# Editing a nanobody against a CheY-like response regulator receiver protein

The target is a CheY-like response regulator receiver protein from Sphaerotilaceae, or possibly one domain of it, and the binder is a nanobody of 113 residues.

Target sequence: MSTARRQVLYIEDEPLNAELMQALFEQRPHLDLVIAVDGAQAFALGPTIRPVLLLVDLRLPDCLGSELLPLLRLRFGWRQVPAVAVTAEHGFGGGSGAFVEVWHKPLDLDHVLQRLDEWLPPD

Starting nanobody sequence: QVQLVESGGGLVQPGRSLRLSCAASGYDISGLIAAWYRQAPGKQRELVASIDSDDITDYADSVKGRFTISRDNGKNTVYLQMNSLKPEDTAVYYCNVPRIRYWGQGTQVTVSS

Predicted complex (target, then binder):
């Protein structure tokens, strides 16, 4: 039985980026944004959440996000949960299949909302 | 210079055990998330085992009950105990600490009759 709102986990250490994403999710009240500030916090939060989408900053204080993702998927059974790489690095291609998409910073806010609407439409 | 050096591999018969070591130099890996991967010829590198900052461990289904990841923070080293080895465990084994962005040469494990 799902919760009233579907959860999206965003792993991001920069407070301004987290606030921006929170503001975007306020425009989509059927979604609940859960924020982890690093890999360690993502592991701590994992037992209490069931995310339907992962947004992973590739450069985190305690780890590289692309190497964190398979660990989270193994620990929490999130192999089927789509993941998006969020990065300031313009050379990251994302073609490995681990991430369904790459969002480059600064974020294109209309694109983000479009994708949330496509992947996670309201009931 | 930060390095992760894997050792302890070898040629063994099925059913035997090996203990792999991953020694870090130039960086303190105490309490960090660490993992073992393996890569067989012609295959993609796959996650085998991980240990988090609270020492909670995870294993791929193919190795559960046979492999144990552990660490000794006093020696700045992560271990993989591999019991009941099978021919399908043959691979180069790599350790990874996601905070460290480099991969070493790995250590070869060959399980053959």

Residues are numbered sequentially along each chain, not by an antibody scheme. All structures and binding outcomes described here are computed predictions, not measurements.

The site combines the target's helical residues F43, E67, L68, P70, L71, L74 and R75 with a loop containing D62, C63 and L64. Much of this surface is hydrophobic, with negative charges at D62 and E67 and a positive charge at R75.

In the starting nanobody, I33 of CDR1 rests on target F43, and framework L47 covers target P70, L71 and L74. From CDR2, D52, I56 and D58 converge on target R75. CDR3 lies along the target loop, while its N96 and framework W103 hydrogen-bond to target E67. This design is the first running best.

## Trial 1: D58->H

With D58->H in CDR2, predicted binding is greatly reduced. The original aspartate lies against target L74 and R75 and forms a salt bridge with the arginine. The variant cannot be placed reliably on the target, so its contacts are unknown. Histidine removes the charge and also introduces a ring, which may be too bulky for this spot. The running best keeps D58.

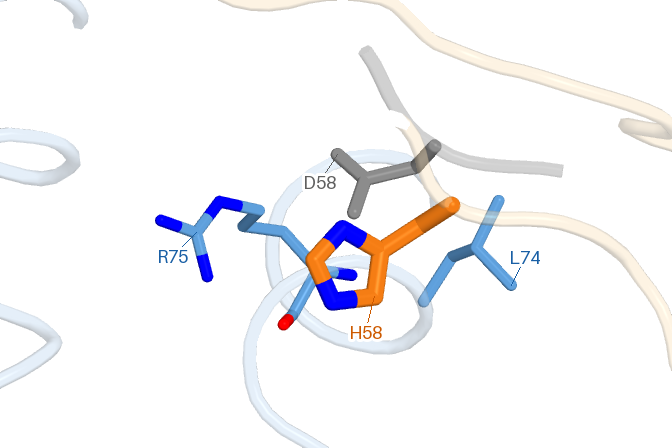
Binder edit D58->H beside target L74 and R75, with the old side chain in gray, the new one in orange and target residues in blue. These views use one predicted model apiece and draw its polar contacts as dashes; the text follows the consensus of the predictions, so the two can differ.

## Trial 2: D52->N + S53->E

The CDR2 pair D52->N + S53->E comes out far behind in the prediction. Beforehand, binder D52 forms a salt bridge with target R75, while S53 has no consistent partner. Afterwards, no dependable binding arrangement emerges. Neutral asparagine cannot preserve the charge pairing, which is a plausible cause, but the new glutamate could also contribute. Neither edit is kept.

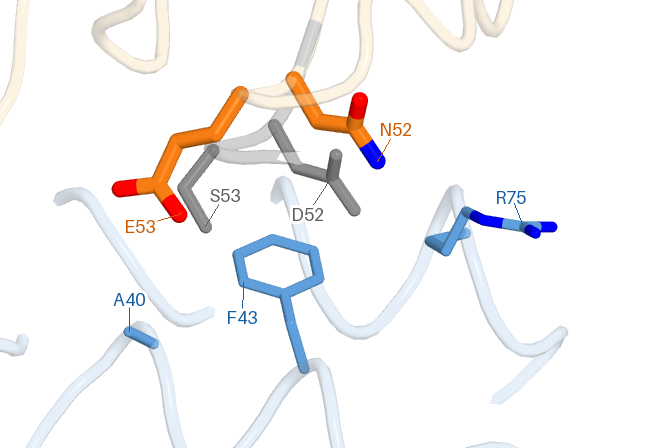
Binder edits D52->N + S53->E with target A40, F43 and R75.

## Trial 3: I100->N

I100->N in CDR3 leaves predicted binding essentially unchanged. The isoleucine only grazes target E67, and the asparagine only grazes target L64. Exchanging a hydrophobic side chain for a polar one probably matters little because neither is much engaged with the target. I100 stays.

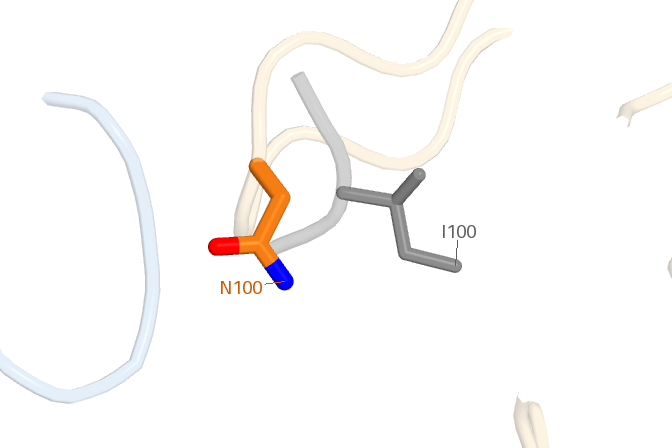
Binder edit I100->N, with no target residue near enough to be drawn.

## Trial 4: S50->G

S50->G in CDR2 comes out about level with the running best in the prediction. Serine sits at the edge of contact with target L71 and L74, and glycine keeps a faint contact with L71. Nearby, binder D52 settles against target F43, without an evident net benefit. The serine hydroxyl appears dispensable, but the edit is not carried forward.

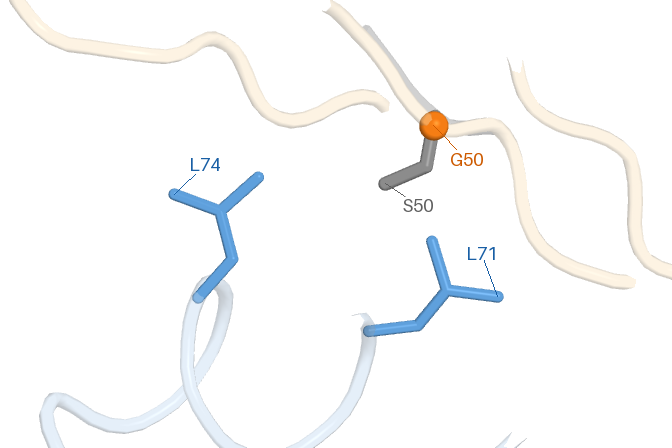
Binder edit S50->G near target L71 and L74.

## Trial 5: T57->L + N96->D

Predicted binding is sharply reduced by T57->L + N96->D. In the running best, T57 of CDR2 brushes target R75, and N96 of CDR3 hydrogen-bonds to target E67. The variant has no trustworthy placement. Aspartate would replace a hydrogen-bond donor with a negative charge facing a glutamate, so repulsion is a reasonable inference, although the leucine's effect cannot be separated out. Both edits are dropped.

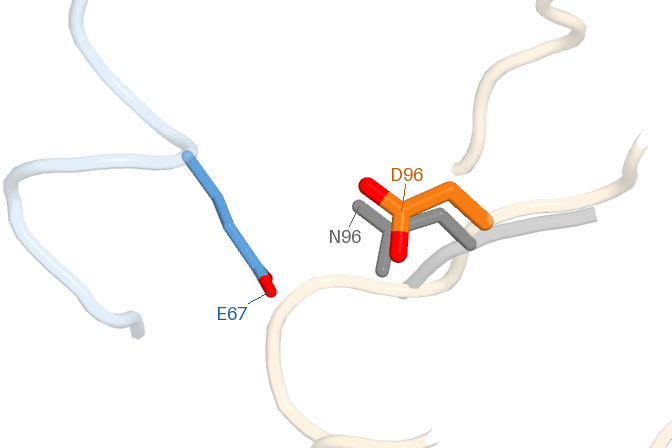
Binder edit N96->D beside target E67.

## Trial 6: R101->Y

After R101->Y in CDR3, predicted binding is about the same. Binder R101 sits near target R59, bringing two positive charges together. Tyrosine removes that pairing and lays its side chain on target L64. Both changes look helpful, so the contacts do not explain the lack of a gain. The running best retains R101.

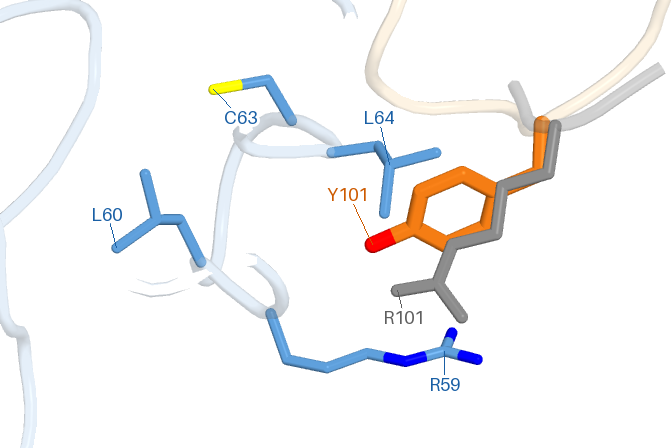
Binder edit R101->Y with target R59, L60, C63 and L64.

## Trial 7: I33->F + S50->W

I33->F + S50->W puts the design far behind in the prediction. Binder I33 already rests on target F43, and S50 lies just within reach of target L71 and L74. With both enlarged, the nanobody finds no convincing position. Aromatic rings often suit hydrophobic surfaces, but here one or both may need more room than the interface offers. The pair is discarded.

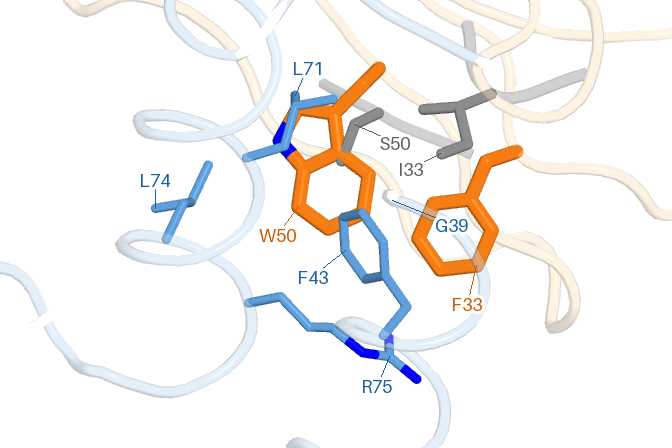
Binder edits I33->F + S50->W among target G39, F43, L71, L74 and R75.

## Trial 8: T57->Q

T57->Q in CDR2 makes no appreciable difference to predicted binding. Threonine and glutamine each make only glancing contact with target R75, suggesting that this side chain contributes little. Elsewhere, binder R101 is no longer close to the like charge of target R59, again without a gain. The starting design remains the running best.

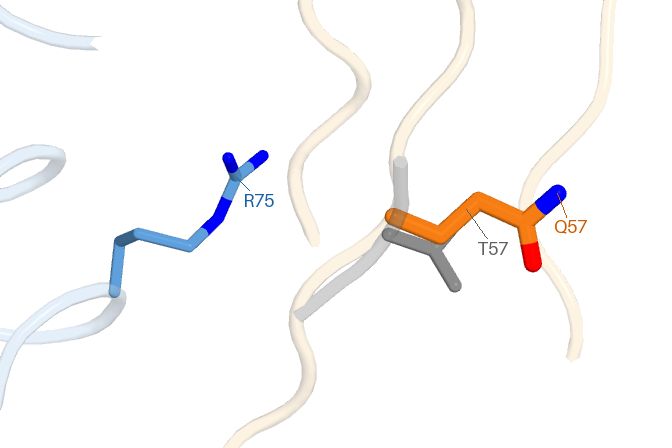
Binder edit T57->Q near target R75.

## Trial 9: I56->K

With I56->K in CDR2, predicted binding is roughly unchanged. Isoleucine leans on target R75 and hydrogen-bonds to it through the binder backbone, whereas lysine hardly reaches it. Losing these interactions at no clear cost suggests that they are secondary. The edit is not adopted.

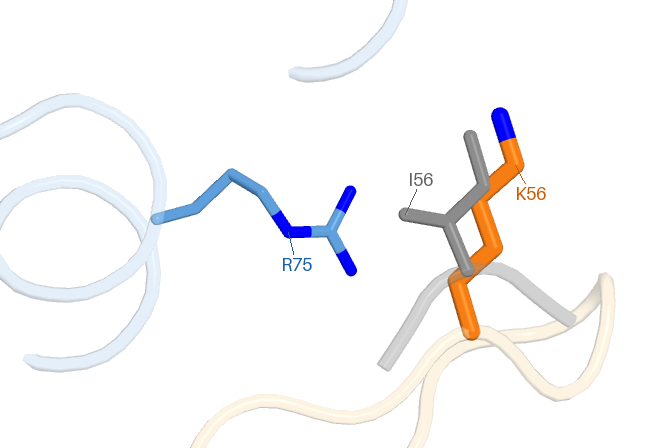
Binder edit I56->K beside target R75.

## Trial 10: R99->K

R99->K in CDR3 comes out ahead in the prediction. Both residues hydrogen-bond to the backbone of target P61 and lie against target D62, so the contacts do not account for the difference. Lysine keeps the positive charge with a smaller end group, which may fit more easily beside this loop. K99 enters the running best.

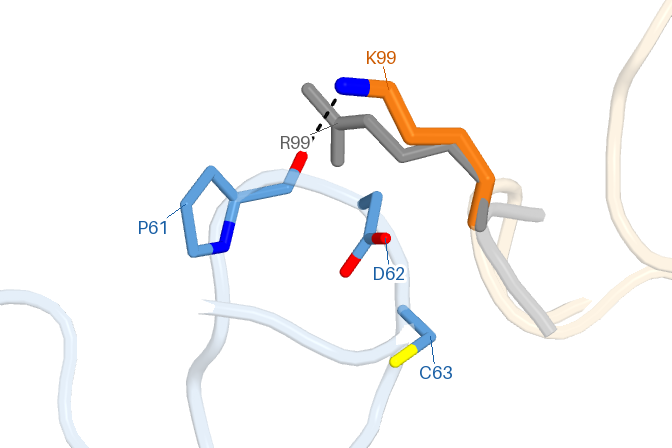
Binder edit R99->K with target P61, D62 and C63.

## Trial 11: P98->L

P98->L in CDR3 reduces predicted binding relative to the new running best. Proline sits against target C63 and E67, with a hydrogen bond between its backbone and that of target L64. Leucine keeps the packing and extends to target L71, but the hydrogen bond disappears. In this version of the nanobody, the extra hydrophobic contact may not repay the loss of a loop shape supported by proline. P98 stays in place.

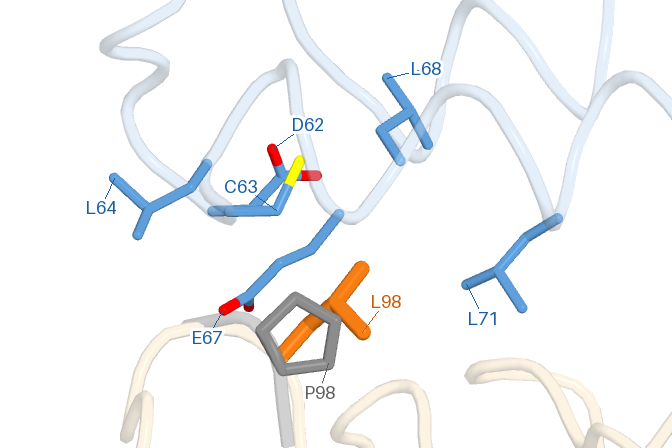
Binder edit P98->L with target D62, C63, L64, E67, L68 and L71.

## Trial 12: D58->A

Predicted binding is improved by D58->A in CDR2. Alanine gives up the salt bridge with target R75 but still nestles against L74 and R75. Hydrogen bonds also disappear between binder I56 and target R75, binder N96 and target E67, and binder P98 and target L64.

These losses do not explain a gain. One inference is that a small nonpolar group suits the leucine and the hydrocarbon stem of the arginine, avoiding both the cost of burying a charge and the bulk of the histidine in trial 1. The running best now carries A58 and K99.

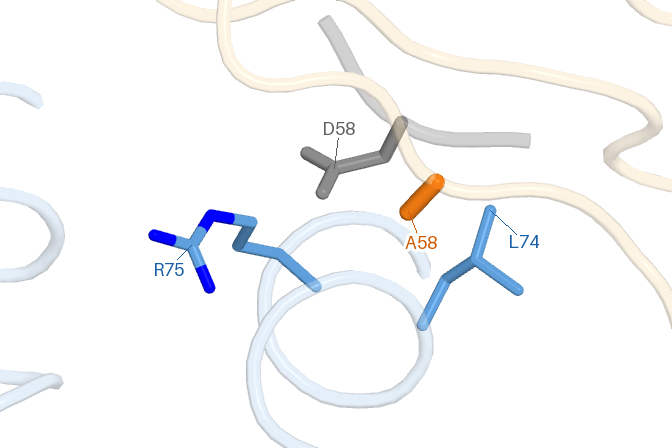
Binder edit D58->A beside target L74 and R75.

## Trial 13: I56->V

I56->V leaves predicted binding about where it is. Valine is one carbon shorter than isoleucine and rests on target R75 just as isoleucine does. Together with the lysine result, this suggests some latitude at this CDR2 position. The running best keeps I56.

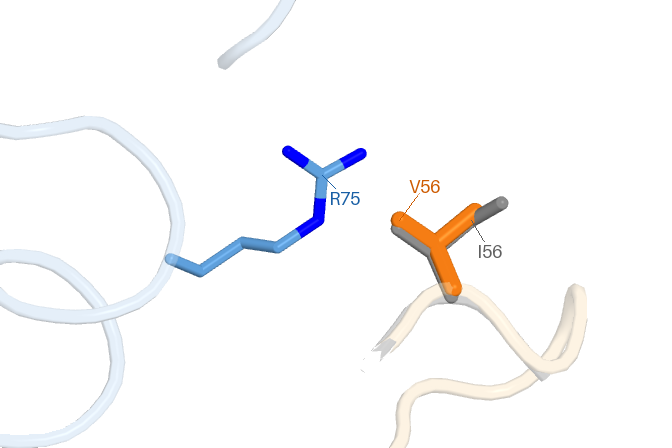
Binder edit I56->V beside target R75.

## Trial 14: K99->Y

The K99->Y variant comes out behind in the prediction. Tyrosine contacts target D62, as lysine does, but other parts of the interface shift. Binder Q44 gains a hydrogen bond to target S96 and binder D61 a salt bridge with target R79, while binder D52 loses its packing against target F43. The rigid ring may nudge the nanobody into a less favorable position. K99 is retained.

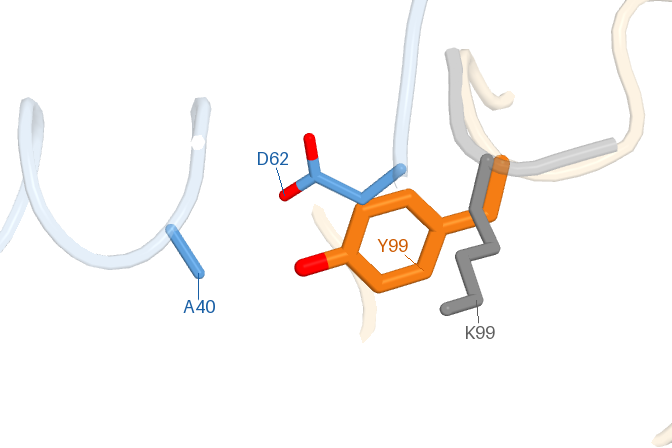
Binder edit K99->Y with target A40 and D62.

## Trial 15: R101->H

With R101->H, predicted binding is reduced. In the current running best, binder R101 lies against target C63 and hydrogen-bonds to the backbone of L60 and C63. Histidine touches C63 and L64 but makes neither bond, probably because it is too short. The arginine lacks these bonds in the starting design, which may explain why replacing it in trial 6 costs little. The edit is set aside.

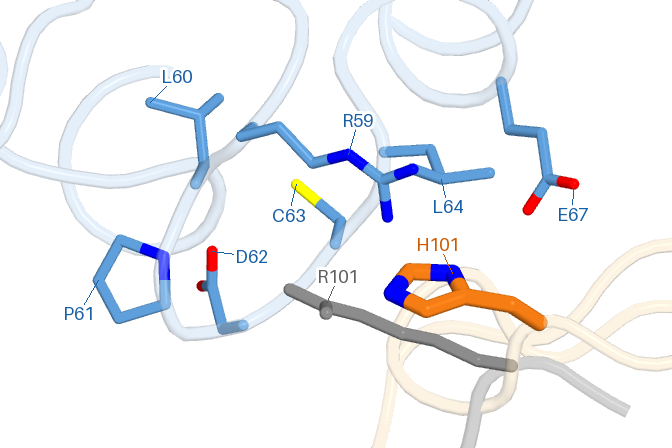
Binder edit R101->H along target residues R59 to L64, with E67 also shown.

## Trial 16: I33->V

Predicted binding holds steady with I33->V in CDR1. Both branched hydrophobic side chains sit against the ring of target F43, so the smaller one apparently supplies enough surface. The running best is unchanged.

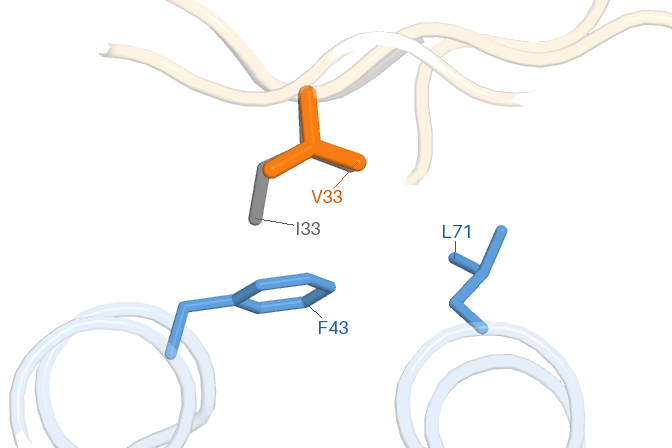
Binder edit I33->V with target F43 and L71.

## Trial 17: P98->E + K99->N

P98->E + K99->N falls far behind in the prediction. By this stage, binder P98 only skims target D62, C63, E67 and L71, while K99 rests on D62. The variant's position on the target is too uncertain to assign contacts. Adding a negative charge and removing a positive one near two target acids probably causes repulsion, though neither edit is tested alone. Both are left out.

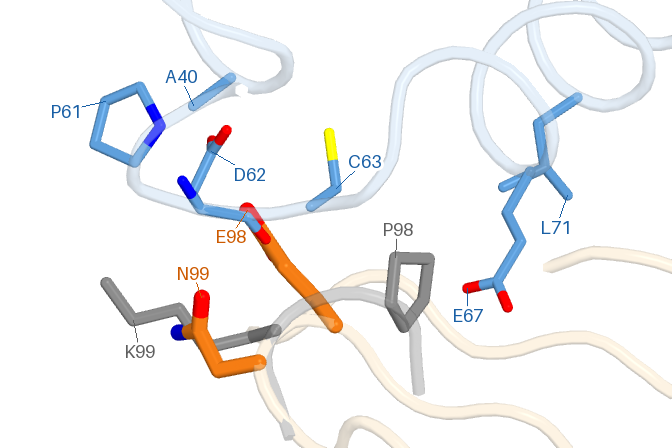
Binder edits P98->E + K99->N, laid onto the earlier design's pose, with target A40, P61, D62, C63, E67 and L71.

## Trial 18: I56->D + A58->Y

The CDR2 combination I56->D + A58->Y greatly reduces predicted binding. Binder I56 and A58 both lie on target R75, with A58 also meeting L74, and no reliable complex is obtained once they are replaced. Crowding by tyrosine would agree with the histidine result at position 58, but the aspartate may share responsibility. The running best keeps I56 and A58.

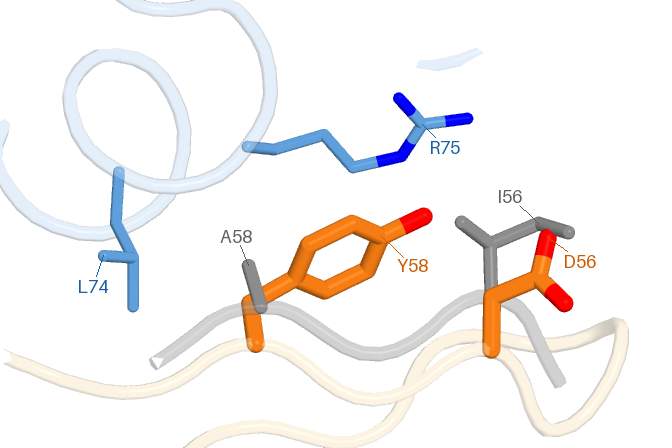
Binder edits I56->D + A58->Y beside target L74 and R75.

## Trial 19: P98->L + K99->G

P98->L + K99->G comes out ahead in the prediction. Where proline makes only light contact, leucine fits against target C63, E67, L68 and L71. Glycine gives up lysine's packing on target D62 and merely brushes D62 and C63.

The same leucine is unfavorable in trial 11, so context matters. A flexible glycine next door may let it settle into the hydrophobic patch. The background also now includes A58, and the backbone hydrogen bond to target L64 is already gone, so replacing proline may cost less. The trials do not separate these explanations. Both edits are carried forward.

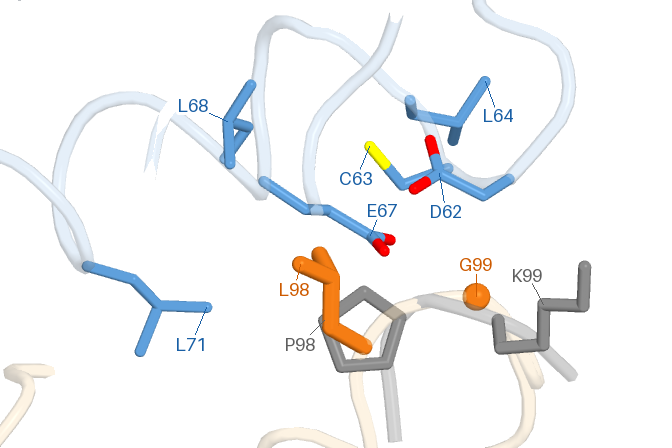
Binder edits P98->L + K99->G with target D62, C63, L64, E67, L68 and L71.

## The final design

The overall best differs from the start by D58->A + P98->L + R99->G, with glycine superseding the intermediate lysine. It comes out far ahead of the starting design in the prediction, and its interface is modelled with confidence.

Final nanobody sequence: QVQLVESGGGLVQPGRSLRLSCAASGYDISGLIAAWYRQAPGKQRELVASIDSDDITAYADSVKGRFTISRDNGKNTVYLQMNSLKPEDTAVYYCNVLGIRYWGQGTQVTVSS

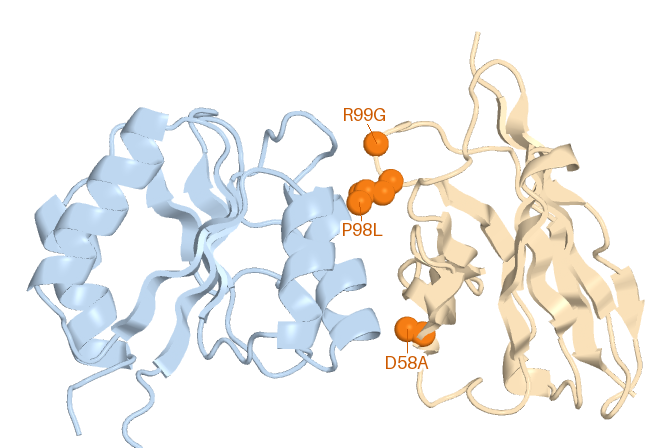
The whole final complex, with the target in pale blue, the binder in pale orange and the side chains that differ from the start as orange spheres.

## What this target wants from a binder

The predictions favor well-fitted hydrophobic side chains over the target's helices. Binder L47 covers target P70, L71 and L74, although no trial tests it. Isoleucine or valine at binder position 33 suits target F43, and a small nonpolar alanine at 58 suits target L74 and R75. Binder D52 supplies the remaining salt bridge to R75 and appears worth keeping, while I56 adds packing that is more easily replaced.

In CDR3, the predictions favor leucine at 98 together with glycine at 99, reaching target L68 and L71. Arginine at binder position 101, which ends up against target L64, is preferred to histidine.

The predictions disfavor rings at binder position 58, tyrosine at 99, and large aromatics at 33 and 50 together. New acids at binder positions 96 and 98, near target E67, also look best avoided, although that evidence comes from paired edits.